Shaping a nanobody against a DUF1917 protein

The target is a DUF1917 domain-containing protein from Ktedonobacter racemifer, possibly just one domain of it. The site is mostly loops, mixing aromatic and charged side chains. Every structure and binding outcome here is computed, and none is measured.

Target sequence: MKEELIQYGASYDGVWSWALAEKQEGTSRTGKWMFWPKSEGAIPIWRTICELTRSHQLGIQAKMRVEKRDETDALLICVYTRDSEDVEDLQRIVDILREKVPPHYFLLYKEDTMKRRNADRRLCKWCVYPNQRTIHVDS

Starting nanobody: QVQLQESGGGLVEAGGSLRLSCLGSGLTLSGNPIGWFRQAPGKEREFVASIVLSSGGTNYADSVKGRFTISRDNAKNTVYLQMSSLKPEDTAVYYCAGMDRDRQAVWGQGTQVTVSS

Predicted starting complex, target first:
């Protein structure tokens, strides 16, 4: 599994497999949609995210954990967006994720530049509930 | 492990009120939402209301705003949905949902709400 997750990405930094949309740039307000596939089924999901990212259908880049963290079976995928206040782009990406990835995951959104105490680090700006497309405030 | 159990459903006349309860064990407190959903026969499950357990922040579907109130009692590991001014179109099985420690969705078994005209 780990080797396959690395193989589908454009690069591997020792923890994360990365997918890139070449010549895409973020603003000062970049952030990411986050969801957590289980190890079973992770490979086709990551392959899909990589293909969509490379074809410029998603955001500016994506990354995935290639090994479980802690004692959970969850593997984090981050789909980066260029601007956390560009709600139309955020919604466009959610719509694609709900169409191309199993729709039963929560989607949580966190800004990259948020500097907070440990409790605030868990707070997310937006969320989308399983099988839903509507973006809700999550703070 | 998170487990959710709904209660409080039943038969009520239009214009009436019900309070649903969602008893959780192992609920995640830090920034994770817990919410109510409903599913009418032949329809997709739809969002009703949510609350962030740590902050108390709430969200409502437009169809229930002003009529339903979500609240929490963290000491009792319980989330409530106070439903008022009920309409026949509110008839559905109501589910609560949250996340487990693997960030996977956890659903309760559901409680039937039937609003007669």
């Amino acid at each position: 599994m780990k080797e396959e997750l690395i193989q589908y990405g454009a690069s591997y930094d020792g923890v994360w497999s990365w997918a890139l949309a070449e010549k895409q740039e973020g603003t000062s307000r970049t952030g990411k949609w986050m969801f957590w596939p289980k190890s079973e089924g992770a490979i086709p999901i990551w392959r899909t995210i990589c293909e969509l990212t490379r074809s410029h259908q998603l955001g500016i880049q994506a990354k995935m954990r290639v090994e479980k963290r802690d004692e959970t079976d969850a593997l984090l995928i981050c789909v980066y967006t260029r601007d956390s206040e560009d709600v139309e782009d955020l919604q466009r990406i959610v719509d694609i994720l709900r169409e191309k990835v199993p729709p039963h995951y929560f989607l949580l959104y966190k800004e990259d530049t948020m500097k907070r105490r440990n409790a605030d680090r868990r707070l997310c700006k937006w969320c989308v509930y399983p099988n839903q497309r509507t973006i809700h405030v999550d703070s | 492990q998170v487990q959710l159990q709904e209660s409080g459903g039943g038969l009520v006349e239009a214009g009436g009120s019900l309070r649903l309860s969602c008893l959780g064990s192992g609920l995640t407190l830090s920034g994770n939402p817990i919410g109510w959903f409903r599913q009418a026969p032949g329809k997709e499950r739809e969002f009703v209301a949510s609350i962030v357990l740590s902050s108390g922040g709430t969200n409502y579907a437009d169809s229930v705003k002003g009529r339903f109130t979500i609240s929490r009692d963290n000491a009792k590991n319980t989330v409530y949905l106070q439903m008022s001014s009920l309409k026949p179109e509110d008839t559905a099985v109501y589910y609560c949902a949250g996340m487990d420690r693997d960030r996977q969705a956890v659903w309760g078994q559901g409680t039937q709400v039937t609003v007669s005209s």

Residues are numbered sequentially along each chain, without an antibody scheme, and all mutations are in the binder. At the start, its framework rests on the target's Tyr129, Pro130, Gln132 and His136. CDR1 reaches the target's Arg122, CDR2 its Asp138, and CDR3 its Trp36 and Phe106. Each round is compared with the working design, the best so far.

1. Suppose we put asparagine in place of Gly31 in CDR1 and tyrosine in place of Arg103 in CDR3. What happens to binding? Predicted binding increases, and both mutations enter the working design. Asn31 brushes the target's Arg121 and Arg122, where glycine had no steady contact. Tyr103 lies against the target's Trp36, as arginine did. Shedding positive charge near the target's arginines may help, but neither mutation can take sole credit.

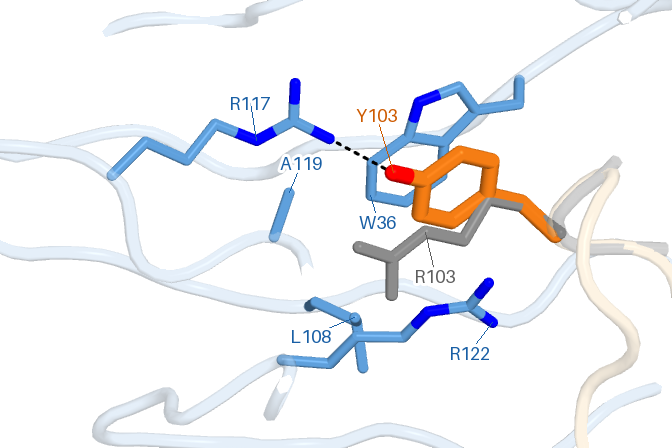
Tyrosine in place of Arg103 near the target's Trp36 and Arg122, with the old side chain gray, the new one orange and target residues blue. The close-ups each come from a single predicted structure, whose polar contacts are dashed; some don't hold up in repeat predictions, and the text doesn't count them.

2. With isoleucine in place of Tyr103, is affinity lost or gained? Predicted affinity is lost, so tyrosine stays. Isoleucine still meets the target's Trp36, but the binder's Ala105 leaves the target's Phe106, and other contacts shift. A branched hydrocarbon may fit this spot less well.

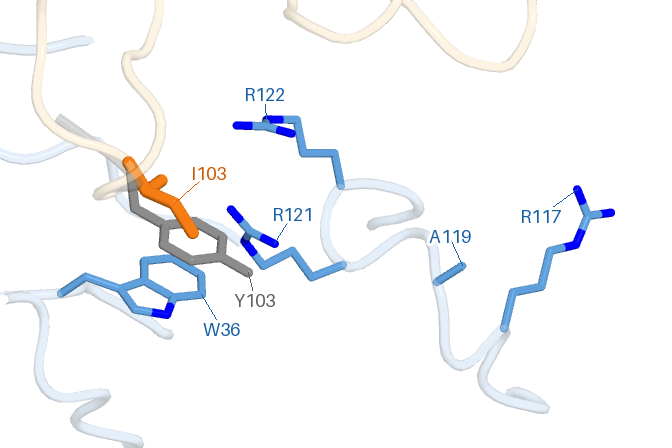
Isoleucine in place of Tyr103, with the target's Trp36, Arg121 and Arg122.

3. Glycine in place of Ser55 in CDR2: keep or toss? Either, since predicted binding is about the same; serine stays. Its hydrogen bond to the backbone of the target's Ser139 disappears with glycine, so that bond seems dispensable.

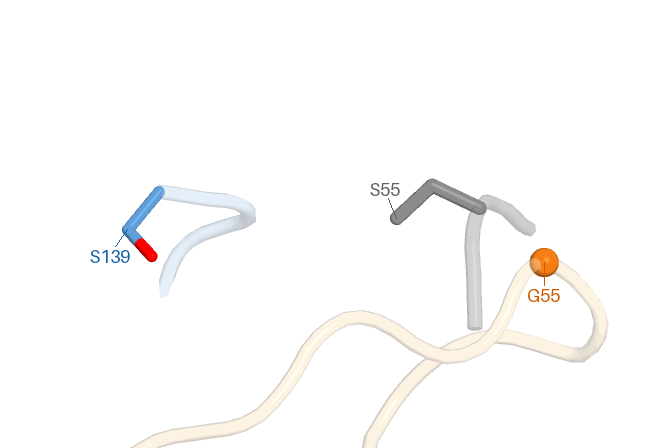
Glycine in place of Ser55, with the target's Ser139.

4. Would tyrosine in place of Leu53 and asparagine in place of Ser55, both in CDR2, strengthen the grip? Yes, the modelled grip strengthens, and both carry forward. Leucine touched the target's Arg122 and Asp138. Tyrosine also covers its Leu123 and Cys124, and hydrogen-bonds to the backbone of Arg122 and Cys124. Asn55 gives up the Ser139 bond and only grazes Asp138. The broader coverage may help, though the mutations arrive together.

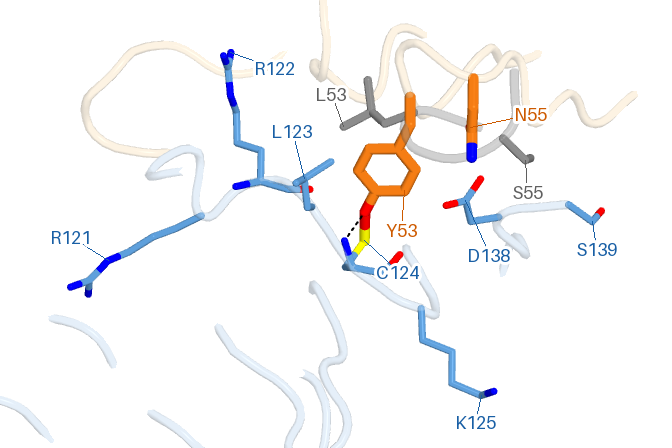
Tyrosine in place of Leu53 and asparagine in place of Ser55, with the target's Arg122, Leu123, Cys124 and Asp138.

5. Now take serine in place of Asn32 in CDR1 and leucine in place of Tyr53. What does binding do? It is predicted to stay put, and neither is kept. Serine retains only a faint touch on the target's Arg122. Leucine sits against Arg122 and Leu123 without tyrosine's hydrogen bonds, which cautions us against crediting those bonds for round 4.

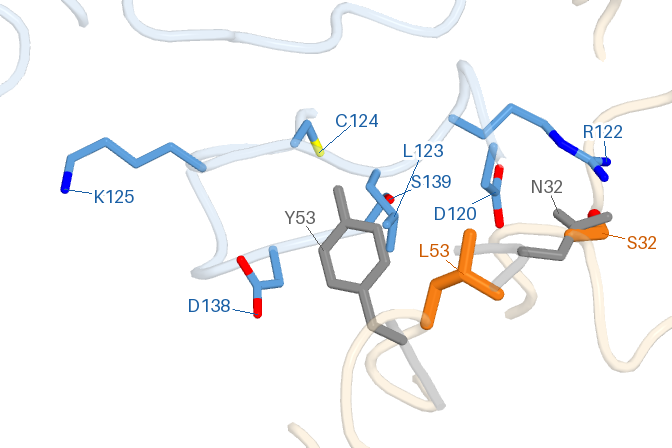
Leucine in place of Tyr53 and serine in place of Asn32, with the target's Arg122, Leu123 and Cys124.

6. Does arginine in place of Pro33 in CDR1 lose or gain affinity? It gains predicted affinity and joins the working design. Proline lay against the target's Phe106 and Cys127, with a backbone hydrogen bond to Tyr129. Arginine leans on the target's Leu108, hydrogen-bonds to the Arg122 backbone and forms a salt bridge with Asp138. A long side chain with a polar tip plausibly suits this meeting of greasy surface and hydrogen-bond acceptors.

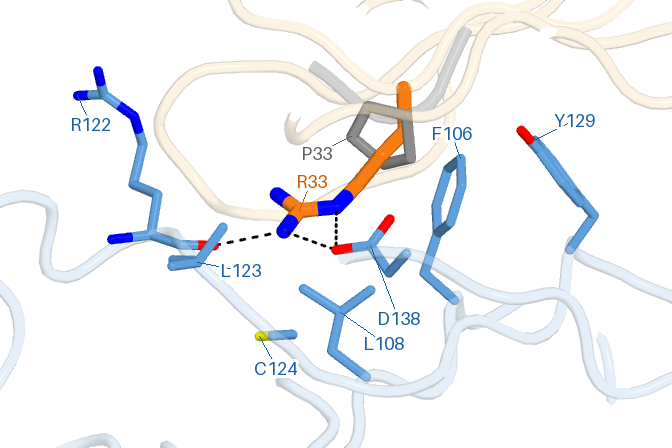
Arginine in place of Pro33, with the target's Leu108, Arg122 and Asp138.

7. Leucine in place of Arg33, with serine in place of Ala105 in CDR3: keep or toss? Toss; predicted binding worsens sharply. Leucine nestles among the target's Phe106, Leu108, Cys127 and Tyr129 but cannot bond to Arg122 or Asp138. Serine keeps alanine's contacts with the target's Phe106 and Pro130, placing a hydroxyl against nonpolar surface. Either change could be costly.

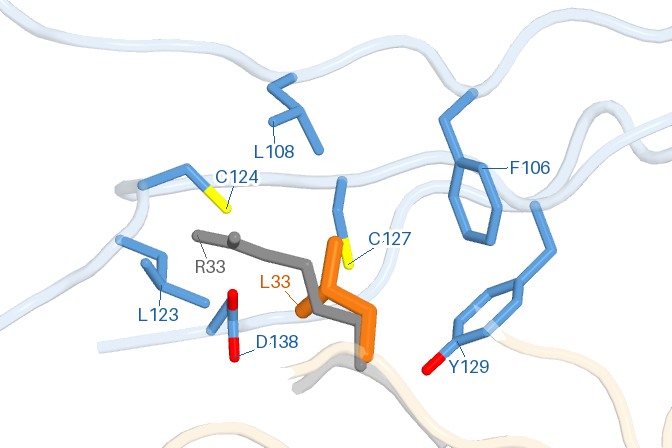
Leucine in place of Arg33, with the target's Phe106, Leu108, Cys127 and Asp138.

8. Would phenylalanine in place of Met99 and alanine in place of Tyr103, both in CDR3, tighten the hold? No, the predicted hold is far weaker, and both are dropped. Methionine rested on the target's Phe106 and Leu108, and tyrosine on its Trp36. The variant cannot be placed reliably, so its contacts offer no explanation.

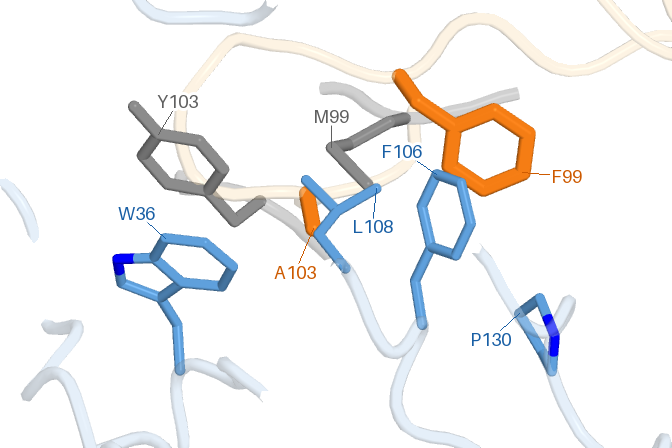
Alanine in place of Tyr103 and phenylalanine in place of Met99, with the target's Trp36, Phe106 and Leu108.

9. Say we introduce serine in place of Asn55. What happens to binding? It holds steady in the prediction, and asparagine remains. Serine restores the hydrogen bond to the target's Ser139 backbone, where asparagine has no lasting contact. Again that bond seems to add little.

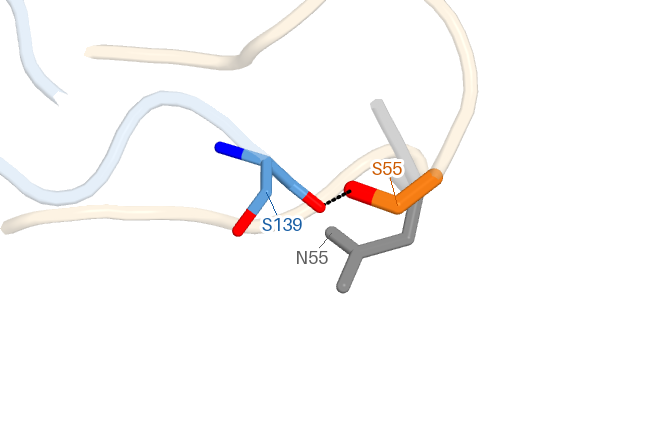
Serine in place of Asn55, with the target's Ser139.

10. With asparagine in place of Tyr53 and isoleucine in place of Met99, does affinity rise or fall? Neither, by prediction, so the working design stands. Tyrosine currently engages the target's Asp120, Arg122 and Leu123; asparagine makes just a hydrogen bond to the Arg122 backbone. Isoleucine keeps the target's Phe106 but misses Leu108. Both positions appear to allow some latitude.

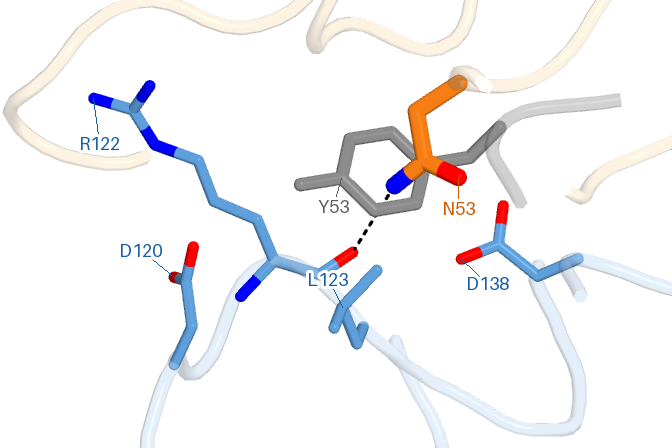
Asparagine in place of Tyr53, with the target's Asp120, Arg122 and Leu123.

11. Methionine in place of Ser50 in CDR2: keep or toss? Toss; computed binding worsens. Both side chains touch the target's Tyr129, but with methionine the binder's Val52 leaves Asp138, and its Tyr53 loses the Asp120 hydrogen bond. The extra bulk may nudge CDR2 out of position.

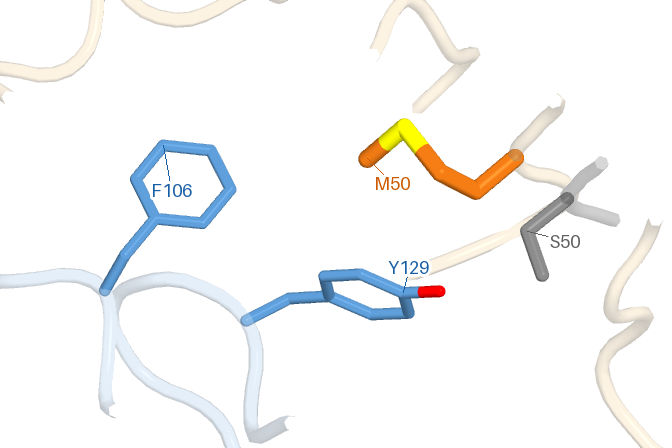
Methionine in place of Ser50, with the target's Phe106 and Tyr129.

12. Would arginine in place of Tyr53 and asparagine in place of Tyr103 strengthen the grip? No, predicted binding stays roughly where it was, and both tyrosines remain. Arg53 lies along the target's Arg122 and Leu123 without tyrosine's hydrogen bonds, while Asn103 still meets its Trp36. Apparently neither position demands a ring.

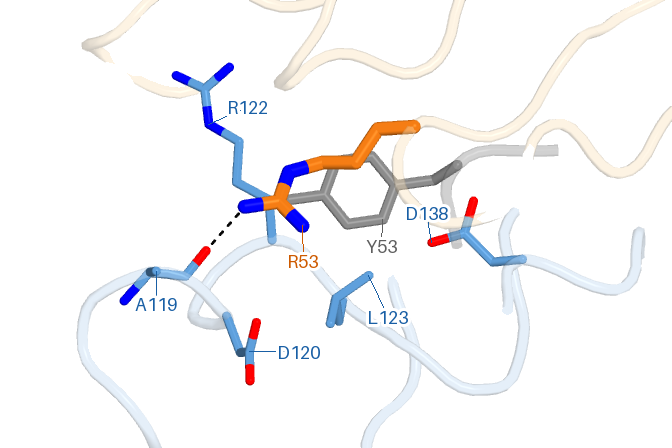
Arginine in place of Tyr53, with the target's Asp120, Arg122 and Leu123.

13. Consider phenylalanine in place of Arg33 and arginine in place of Gln104 in CDR3. How does binding respond? Predicted binding decreases steeply, and both are discarded. Phenylalanine settles on the target's Cys127 and Tyr129, forfeiting the Arg122 and Asp138 bonds. Arg104 trades a hydrogen bond to the target's Trp36 backbone for one to the Asp73 backbone, and brings positive charge beside Lys38. The blame cannot be divided.

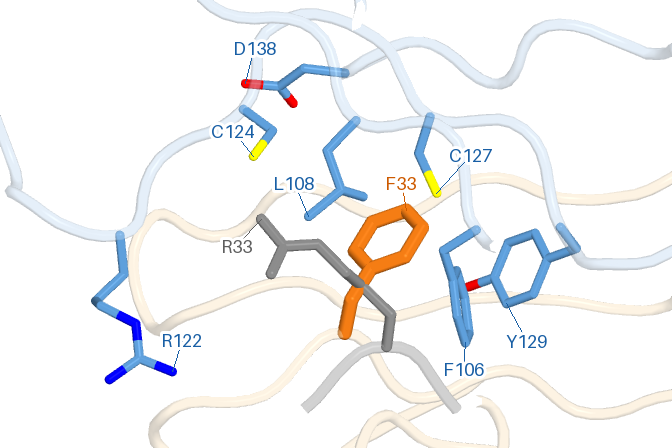
Phenylalanine in place of Arg33, with the target's Cys127, Tyr129 and Asp138.

14. Does histidine in place of Arg33 lose or gain affinity? Neither gain nor loss is predicted, and arginine stays. Histidine touches the target's Phe106, Leu108 and Cys127, and hydrogen-bonds to both Asp138 and the Arg122 backbone. Satisfying those two partners may matter more than a salt bridge as such.

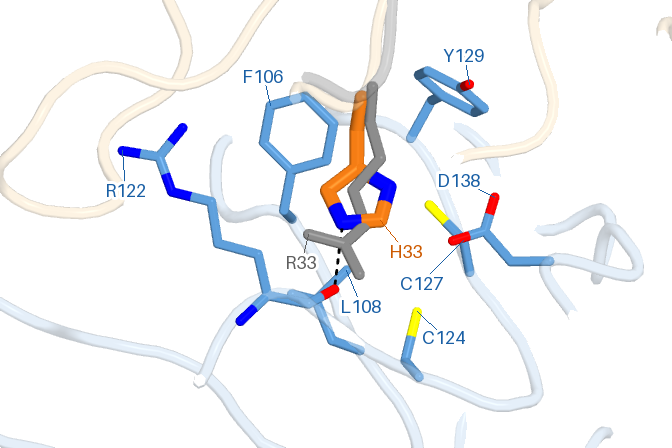
Histidine in place of Arg33, with the target's Leu108, Arg122 and Asp138.

15. Arginine in place of Ile34 in CDR1, with tryptophan in place of Ser54 in CDR2: keep or toss? Toss; modelled binding is much worse. Old and new residues at 34 only skim the target's Tyr129, but this side chain usually points into a nanobody's core, where charge is unwelcome. Trp54 moves onto the target's Leu123, abandoning serine's hydrogen bonds to the Asp138 backbone. Either could explain the drop.

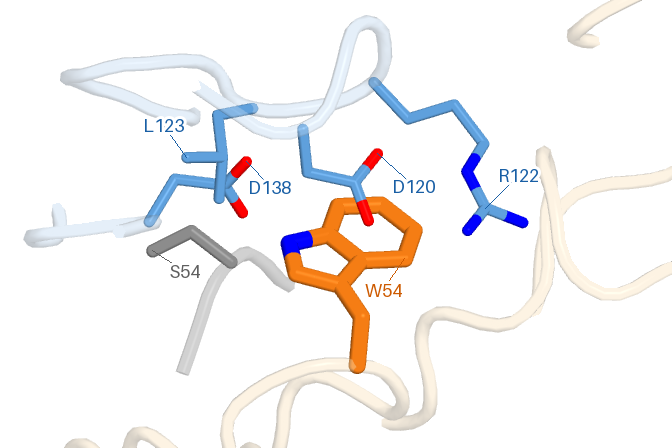
Tryptophan in place of Ser54, with the old binder laid onto the new pose beside the target's Leu123 and Asp138.

16. Would leucine in place of Tyr103 and glutamate in place of Gln104 improve the hold? No, the predicted hold weakens greatly, and neither is kept. Leucine still touches the target's Trp36. Glutamate stays by the target's Lys38 without forming a salt bridge and, lacking glutamine's amide donor, loses the Trp36 backbone bond. That loss may contribute, as may another branched hydrocarbon at 103.

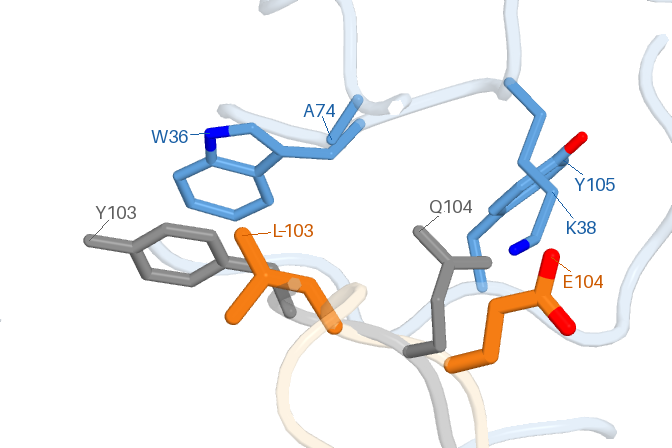
Glutamate in place of Gln104 and leucine in place of Tyr103, with the target's Trp36 and Lys38.

The best design overall comes from round 6 and carries Asn31, Arg33, Tyr53, Asn55 and Tyr103. Its interface is confidently modelled, and it is predicted to bind far better than the starting nanobody.

Final sequence: QVQLQESGGGLVEAGGSLRLSCLGSGLTLSNNRIGWFRQAPGKEREFVASIVYSNGGTNYADSVKGRFTISRDNAKNTVYLQMSSLKPEDTAVYYCAGMDRDYQAVWGQGTQVTVSS

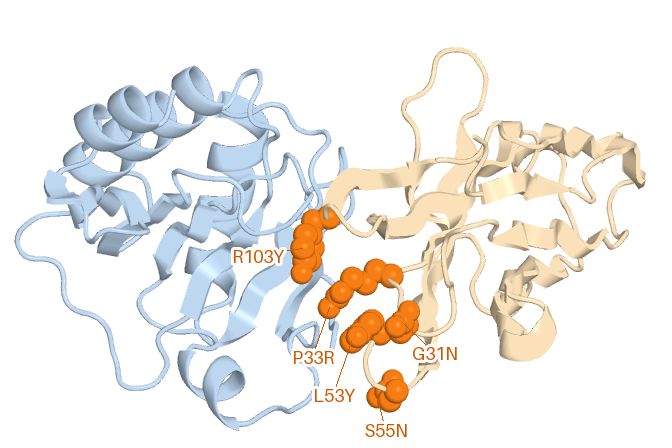
The whole final complex, with the target pale blue, the binder pale orange and side chains that differ from the start as orange spheres.

So what does this target want? The predictions favor a hydrogen-bond donor at binder position 33, arginine or histidine, that reaches the target's Asp138 and Arg122 backbone. In CDR2 they favor a small Ser50 against the target's Tyr129 and Ser54 along its Asp138 backbone, while 53 and 55 are forgiving. In CDR3 they favor methionine or isoleucine at 99 on the target's Phe106, tyrosine or perhaps asparagine at 103 on its Trp36, and Gln104 bonded to that tryptophan's backbone. The framework's Phe37, Phe47 and Trp107, never varied, supply aromatic packing around the target's Tyr129 and Pro130.

The predictions disfavor methionine at 50 and isoleucine at 103. Less certainly, because these come only in pairs, they warn against purely hydrophobic side chains at 33, charge at 34 or 104, large rings at 54 or 99, alanine or leucine at 103, and serine at 105.